Side-chain replacements in a minibinder against a glutaredoxin family protein

A surface that mixes charged and nonpolar groups poses a chemical problem: a binder must cover the nonpolar groups without depriving the charges of both water and a partner. The site considered here, on a glutaredoxin family protein from a Chloroflexota bacterium, presents aspartates beside an isoleucine and a valine in a helical region, with a phenylalanine and further charges in loops.

Target sequence: MSYGGAVRPSYPTRAGGAVTQQPPERRVVLYERADCHLCDEVRVLLDRVVGPSAYEHIDVDSDDALIVRYGFRVPVISLDGVDRLEAPMTESEVRSLLA

Starting minibinder, 76 residues: NNLEEIKIYLIEREGDIYIFPVIIRADGNIYLFEVEYRDGDIEILKVGSPKDVAERIDFFENRKPEVLEAIKKEVQ

All structures and effects on binding are computed, so they are plausible estimates and not measurements.

The binder meets the target mainly through four strands. Its Lys7, Tyr9 and Arg25 make polar contacts with target Asp64, while Tyr9, Ile23, Ile30, Leu32, Glu34 and Lys46 together cover target Ile67, Val68 and Phe72. Every replacement below is in the binder, and each mutant is made from, and compared with, the best design so far.

1. The first mutant has isoleucine in place of Val47, a fourth-strand residue that grazes target Phe72. The replacement is predicted to be neutral and is not kept. The larger side chain makes equally little contact, and a new salt bridge between binder Arg56 and target Asp35 brings no evident gain.

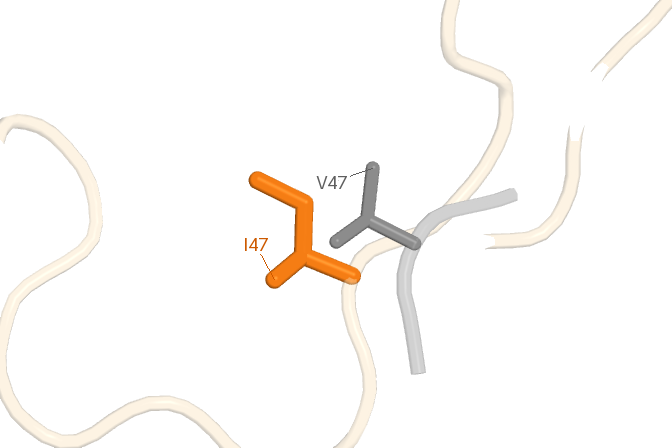
Isoleucine (orange) in place of Val47 (gray), with no target residue, blue in these close-ups, near enough to be drawn. Each close-up shows one of several predicted models, with close polar atoms joined by dashes; only those that persist from model to model count as bonds in the text.

2. Tyrosine in place of Glu34 is combined with methionine in place of Gly48. The third-strand glutamate lies against target Phe72, and the loop glycine hydrogen-bonds through its backbone to target Arg33. This mutant is a poorer predicted binder and is set aside. It cannot be placed reliably on the target; added bulk or lost loop flexibility may be responsible.

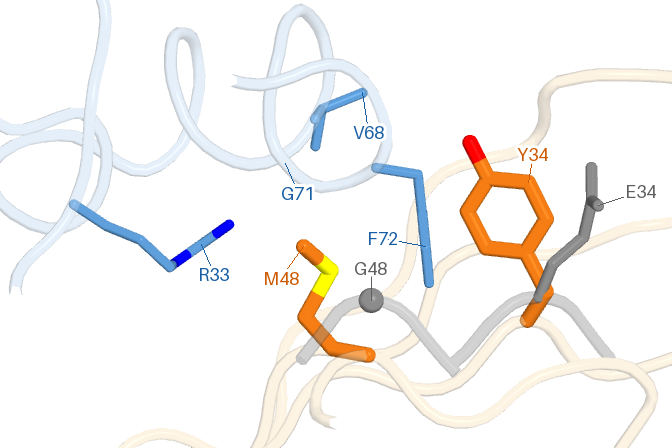
Methionine in place of Gly48 and tyrosine in place of Glu34, with target Arg33, Val68, Gly71 and Phe72.

3. Phenylalanine in place of Lys7 and proline in place of Arg25 alter first- and second-strand residues that form salt bridges with target Asp64. The pair is predicted to be severely damaging and is dropped. No dependable binding arrangement emerges. Neither new residue can balance the aspartate's charge, and proline, lacking a backbone amide hydrogen, may also disturb the strand.

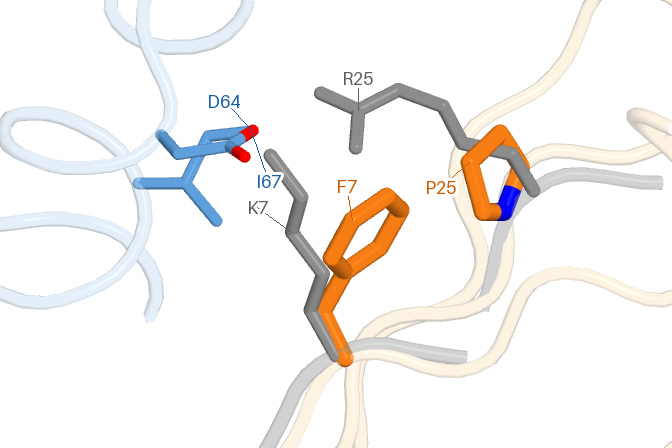
Phenylalanine in place of Lys7 and proline in place of Arg25, overlaid on the earlier design's pose, with target Asp64 and Ile67.

4. Serine in place of Glu5 accompanies threonine in place of Ile11, at first-strand positions with no steady target contact. The mutant is a better predicted binder and becomes the best design so far. Ser5 still lacks a lasting contact, while Thr11 brushes target Val68. Removing negative charge may help against an acidic site, but neither replacement can be credited alone.

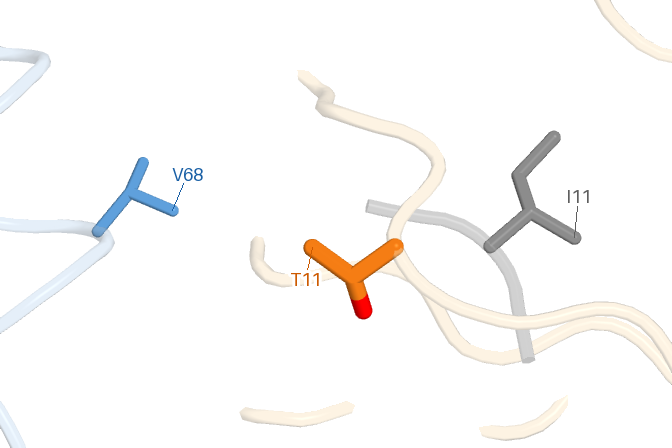
Threonine in place of Ile11, with target Val68.

5. Glutamine in place of Glu34 changes a side chain resting against target Phe72. This is predicted to be advantageous and is carried forward. Gln34 lies against the same ring. Because the two residues are nearly alike in shape, the likely explanation is that a neutral amide is less costly than a carboxylate to shield from water.

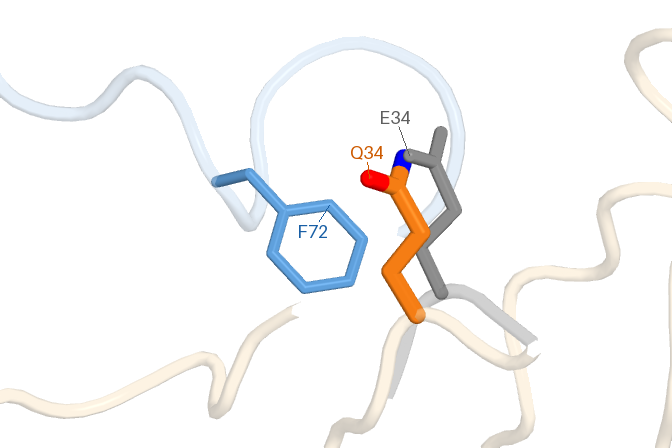
Glutamine in place of Glu34, with target Phe72.

6. Valine in place of Leu32 is paired with arginine in place of Lys51. The third-strand leucine covers target Ile67, Gly71 and Phe72; the loop lysine now forms a salt bridge with target Asp35. Predicted binding is about the same, and neither is kept. Val32 loses target Gly71, while Arg51 preserves the bridge. New contacts, from binder Pro21 to target Phe72 and binder Pro50 to target Cys36, may offset the loss.

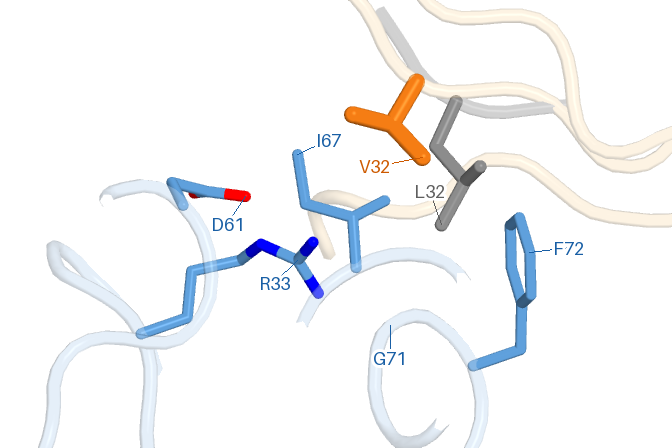
Valine in place of Leu32, with target Arg33, Asp61, Ile67, Gly71 and Phe72.

7. Tyrosine in place of Phe33 adds a hydroxyl to a third-strand residue that only skims target Phe72. The result is a poorer predicted binder, so phenylalanine stays. Tyr33 makes the same marginal contact, which leaves the decline unexplained.

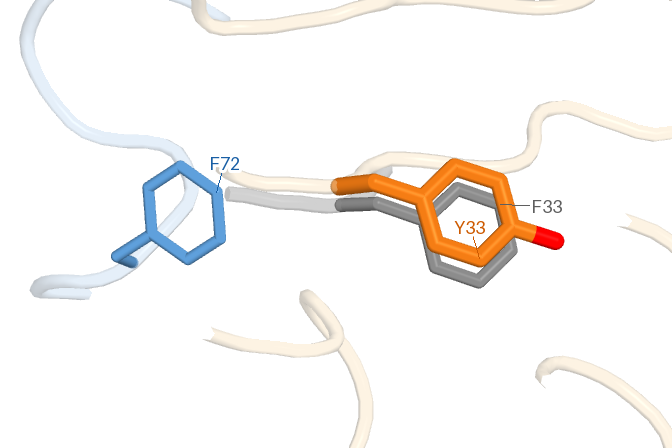
Tyrosine in place of Phe33, with target Phe72.

8. Asparagine in place of Lys51 removes the charge paired with target Asp35. The replacement is predicted to be tolerated but is not adopted. Asn51 hydrogen-bonds to that aspartate's backbone, so either the new bond compensates or the salt bridge contributes little.

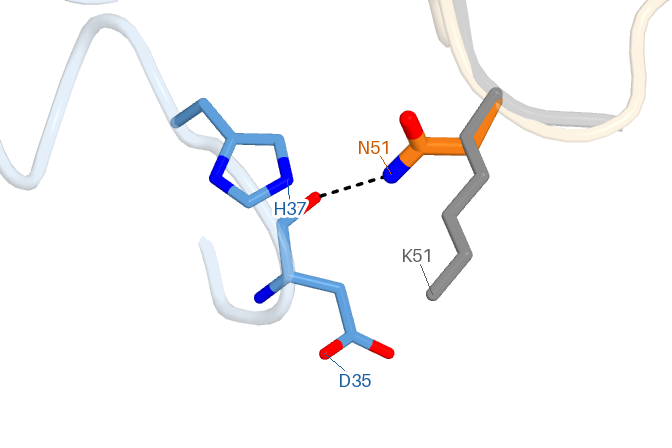
Asparagine in place of Lys51, with target Asp35 and His37.

9. Valine in place of Pro21 alters a second-strand residue that scarcely reaches target Val68 and Phe72. A better predicted binder results, and it becomes the best design so far. Val21 sits snugly against both nonpolar residues. Its compact, branched side chain probably fills the space beside them, and valine also generally suits a strand better than proline does.

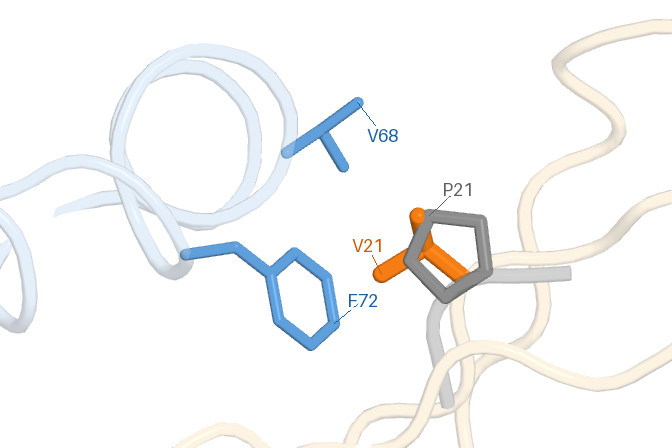
Valine in place of Pro21, with target Val68 and Phe72.

10. Valine in place of Thr11 exchanges a hydroxyl for a methyl group where the binder brushes target Val68. Predicted binding hardly changes, and threonine remains. Val11 touches just as lightly, suggesting that polarity matters little at this peripheral position.

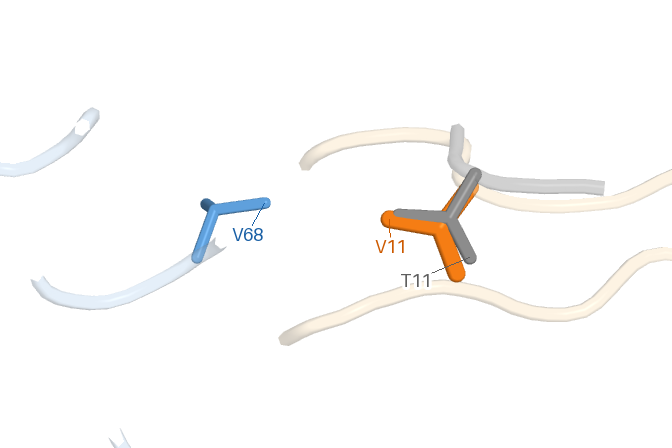
Valine in place of Thr11, with target Val68.

11. Isoleucine in place of Val21 comes with proline in place of Phe33. The valine contacts target Val68 and Phe72, and the phenylalanine grazes the latter. Together the replacements are predicted to be very damaging and are discarded. The binder's placement becomes uncertain. Proline may disrupt the third strand, or isoleucine may crowd the interface; the effects cannot be separated.

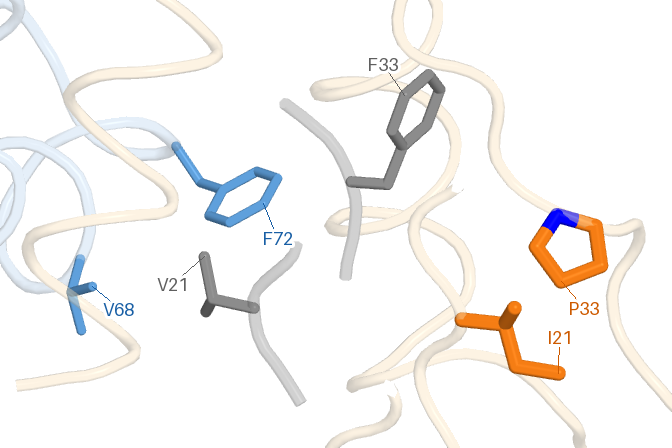
Isoleucine in place of Val21 and proline in place of Phe33, overlaid on the earlier design's pose, with target Val68 and Phe72.

12. Tyrosine in place of Phe33, at the fringe of target Phe72, is now joined by isoleucine in place of Lys51, the partner of target Asp35. The combination is predicted to be tolerated and is not retained. Tyr33 still skims the ring, and Ile51 has no steady contact. The contacts do not explain the difference from mutant 7, although Ile51 or the intervening arrival of Val21 could matter.

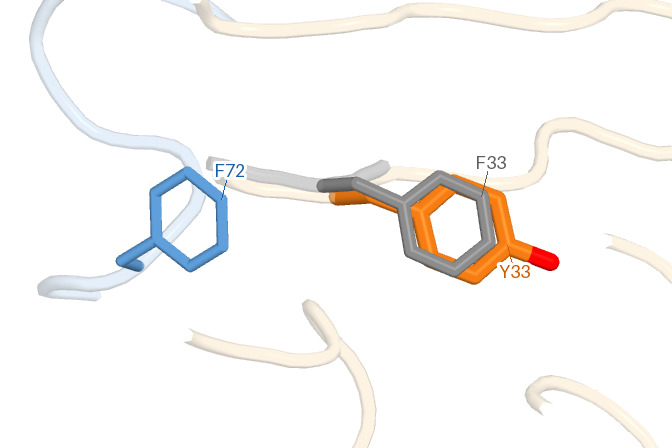
Tyrosine in place of Phe33, shown beside target Phe72.

13. Lysine in place of Leu68 puts a charge on the binder's helix, at a position without regular target contact. The mutant is neither a better nor a poorer predicted binder, and leucine stays. Lys68 finds no steady partner either, presumably because it lies outside the binding face.

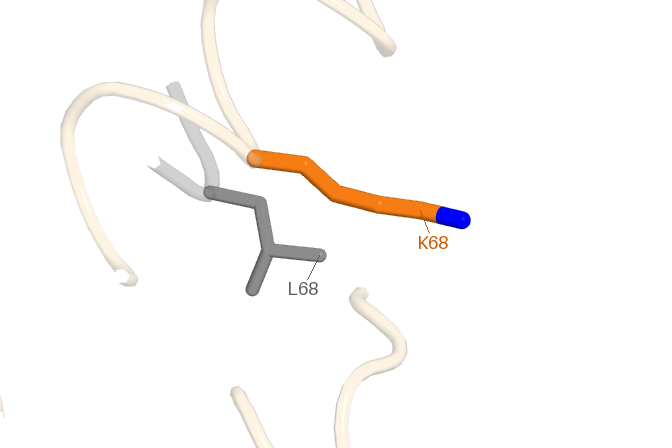
Lysine in place of binder Leu68, with no target residue near enough to be drawn.

14. This mutant has leucine in place of both Val21, which meets target Val68 and Phe72, and Val47, which grazes target Phe72. It is a far poorer predicted binder, so both valines remain. Leu21 keeps target Phe72 but loses Val68, Leu47 stays marginal, and binder Tyr9 no longer rests against target Asp64. These shifts suggest a poor fit at position 21, though Leu47 may contribute.

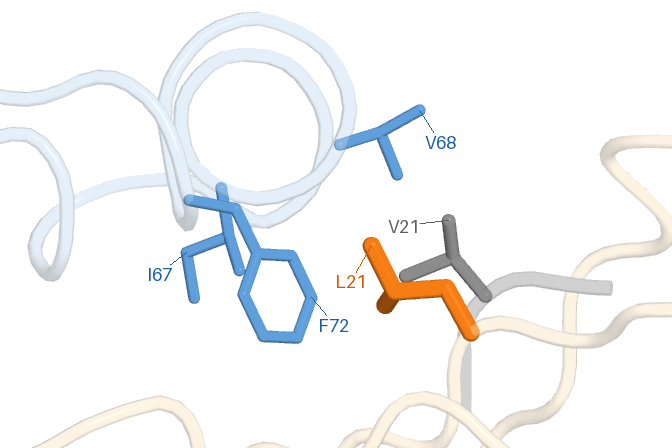
Leucine in place of Val21, with target Ile67, Val68 and Phe72.

15. Aspartate in place of Phe33 puts a small acid where an aromatic ring lightly touches target Phe72. The replacement is predicted to be highly damaging and is rejected. No trustworthy arrangement of the complex is found. So large an effect from so slight a contact suggests that Phe33 supports the binder's own fold.

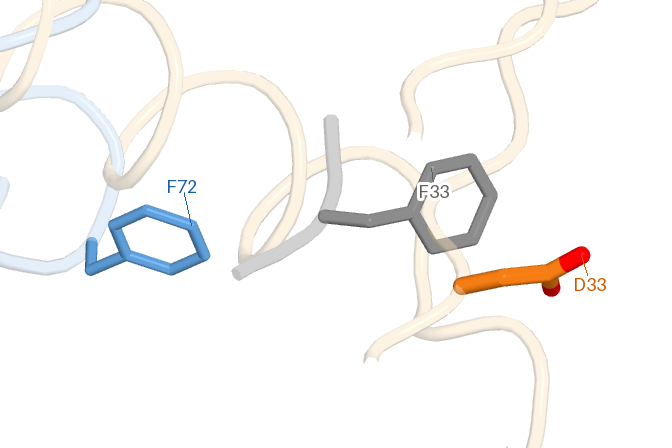
Aspartate in place of Phe33, overlaid on the earlier design's pose, with target Phe72.

16. Histidine in place of Lys7 alters a salt-bridge partner of target Asp64. It is predicted to be tolerated, and lysine is retained. His7 hydrogen-bonds to the same aspartate, which may suffice while binder Arg25 remains available to balance the charge.

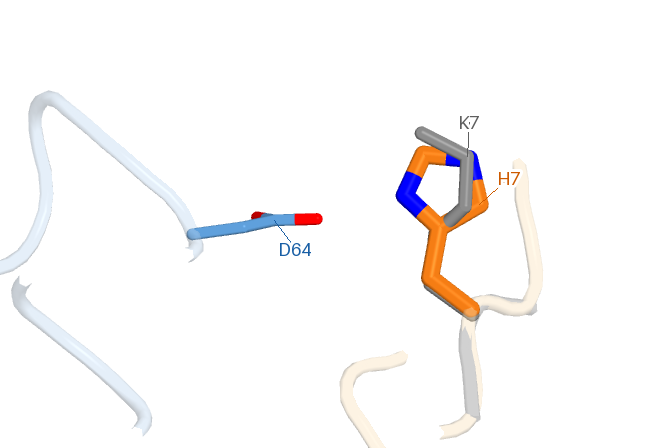
Histidine in place of Lys7, with target Asp64.

17. Tryptophan in place of Val21 and methionine in place of Leu32 change residues that together cover target Ile67, Val68, Gly71 and Phe72. This much poorer predicted binder is set aside. Its position on the target is unresolved. The bulky indole may not fit, and flexible methionine may cover the patch less well than leucine.

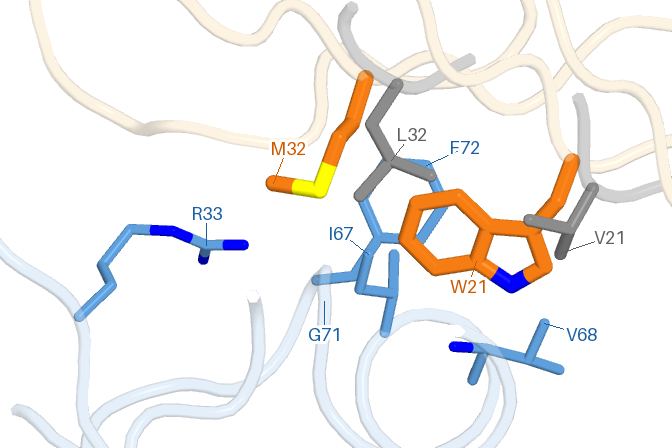
Methionine in place of Leu32 and tryptophan in place of Val21, with target Arg33, Ile67, Val68, Gly71 and Phe72.

18. Valine in place of Ile8 shortens a first-strand residue with no consistent target contact. The change is predicted to be neutral and is not kept. Val8 is likewise uninvolved, and the fold probably accommodates the loss of one carbon.

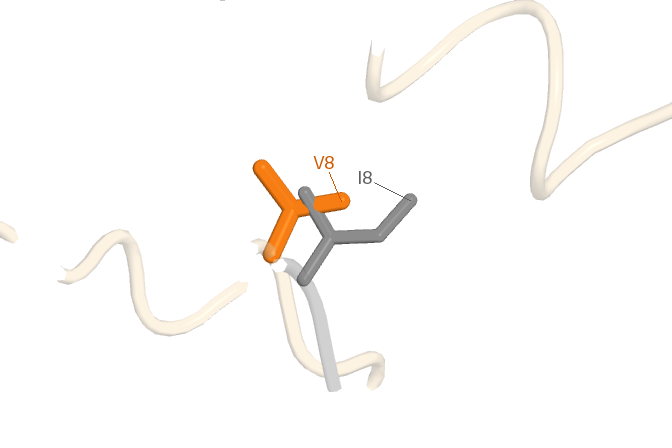
Valine in place of Ile8, with no target residue near enough to be drawn.

19. Isoleucine in place of Lys51, now alone, removes the salt bridge to target Asp35. The replacement is predicted to be tolerated, and lysine stays. Ile51 makes no lasting contact, implying that the bridge is worth little, as is common for ion pairs exposed to water.

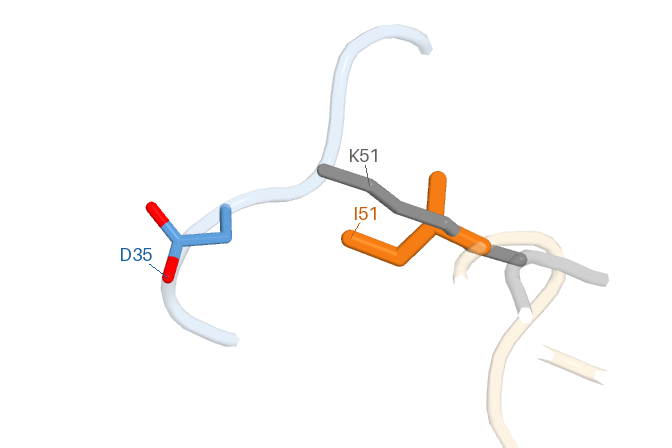
Isoleucine in place of Lys51, with target Asp35.

The best design overall is mutant 9, a far better predicted binder than the start, with a confidently modelled interface. It carries serine in place of Glu5, threonine in place of Ile11, valine in place of Pro21 and glutamine in place of Glu34.

Final sequence: NNLESIKIYLTEREGDIYIFVVIIRADGNIYLFQVEYRDGDIEILKVGSPKDVAERIDFFENRKPEVLEAIKKEVQ

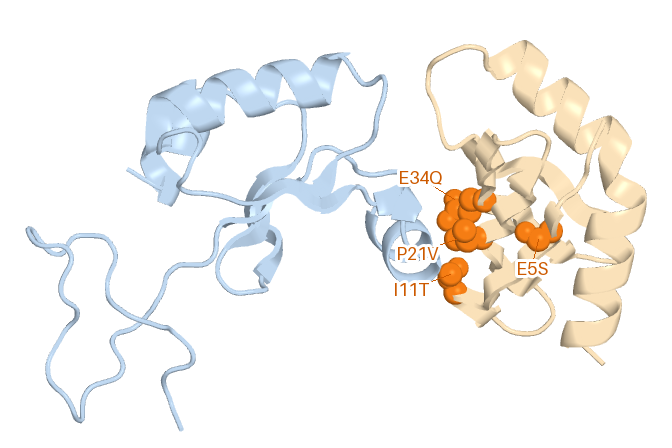
The final complex, with the target pale blue, the binder pale orange and side chains that differ from the start as orange spheres.

The predictions favor a closely fitted nonpolar center: binder Val21 against target Val68 and Phe72, Ile23 against target Asp64 and Ile67, and Leu32 across target Ile67, Gly71 and Phe72. Beside that phenylalanine, which binder Lys46 also contacts, they prefer neutral glutamine to glutamate at position 34. Target Asp64 is served by positive or hydrogen-bonding partners at binder positions 7, 9 and 25, while binder Ile30 rests against target Asp61. Binder position 51 accepts varied chemistry, and position 11 takes threonine or valine.

The predictions also favor keeping phenylalanine at position 33 and, especially, avoiding aspartate there. On the less certain evidence of paired replacements, they disfavor side chains larger than valine at position 21, added bulk at positions 34 and 48, new prolines in the strands, and stripping target Asp64 of its positive partners.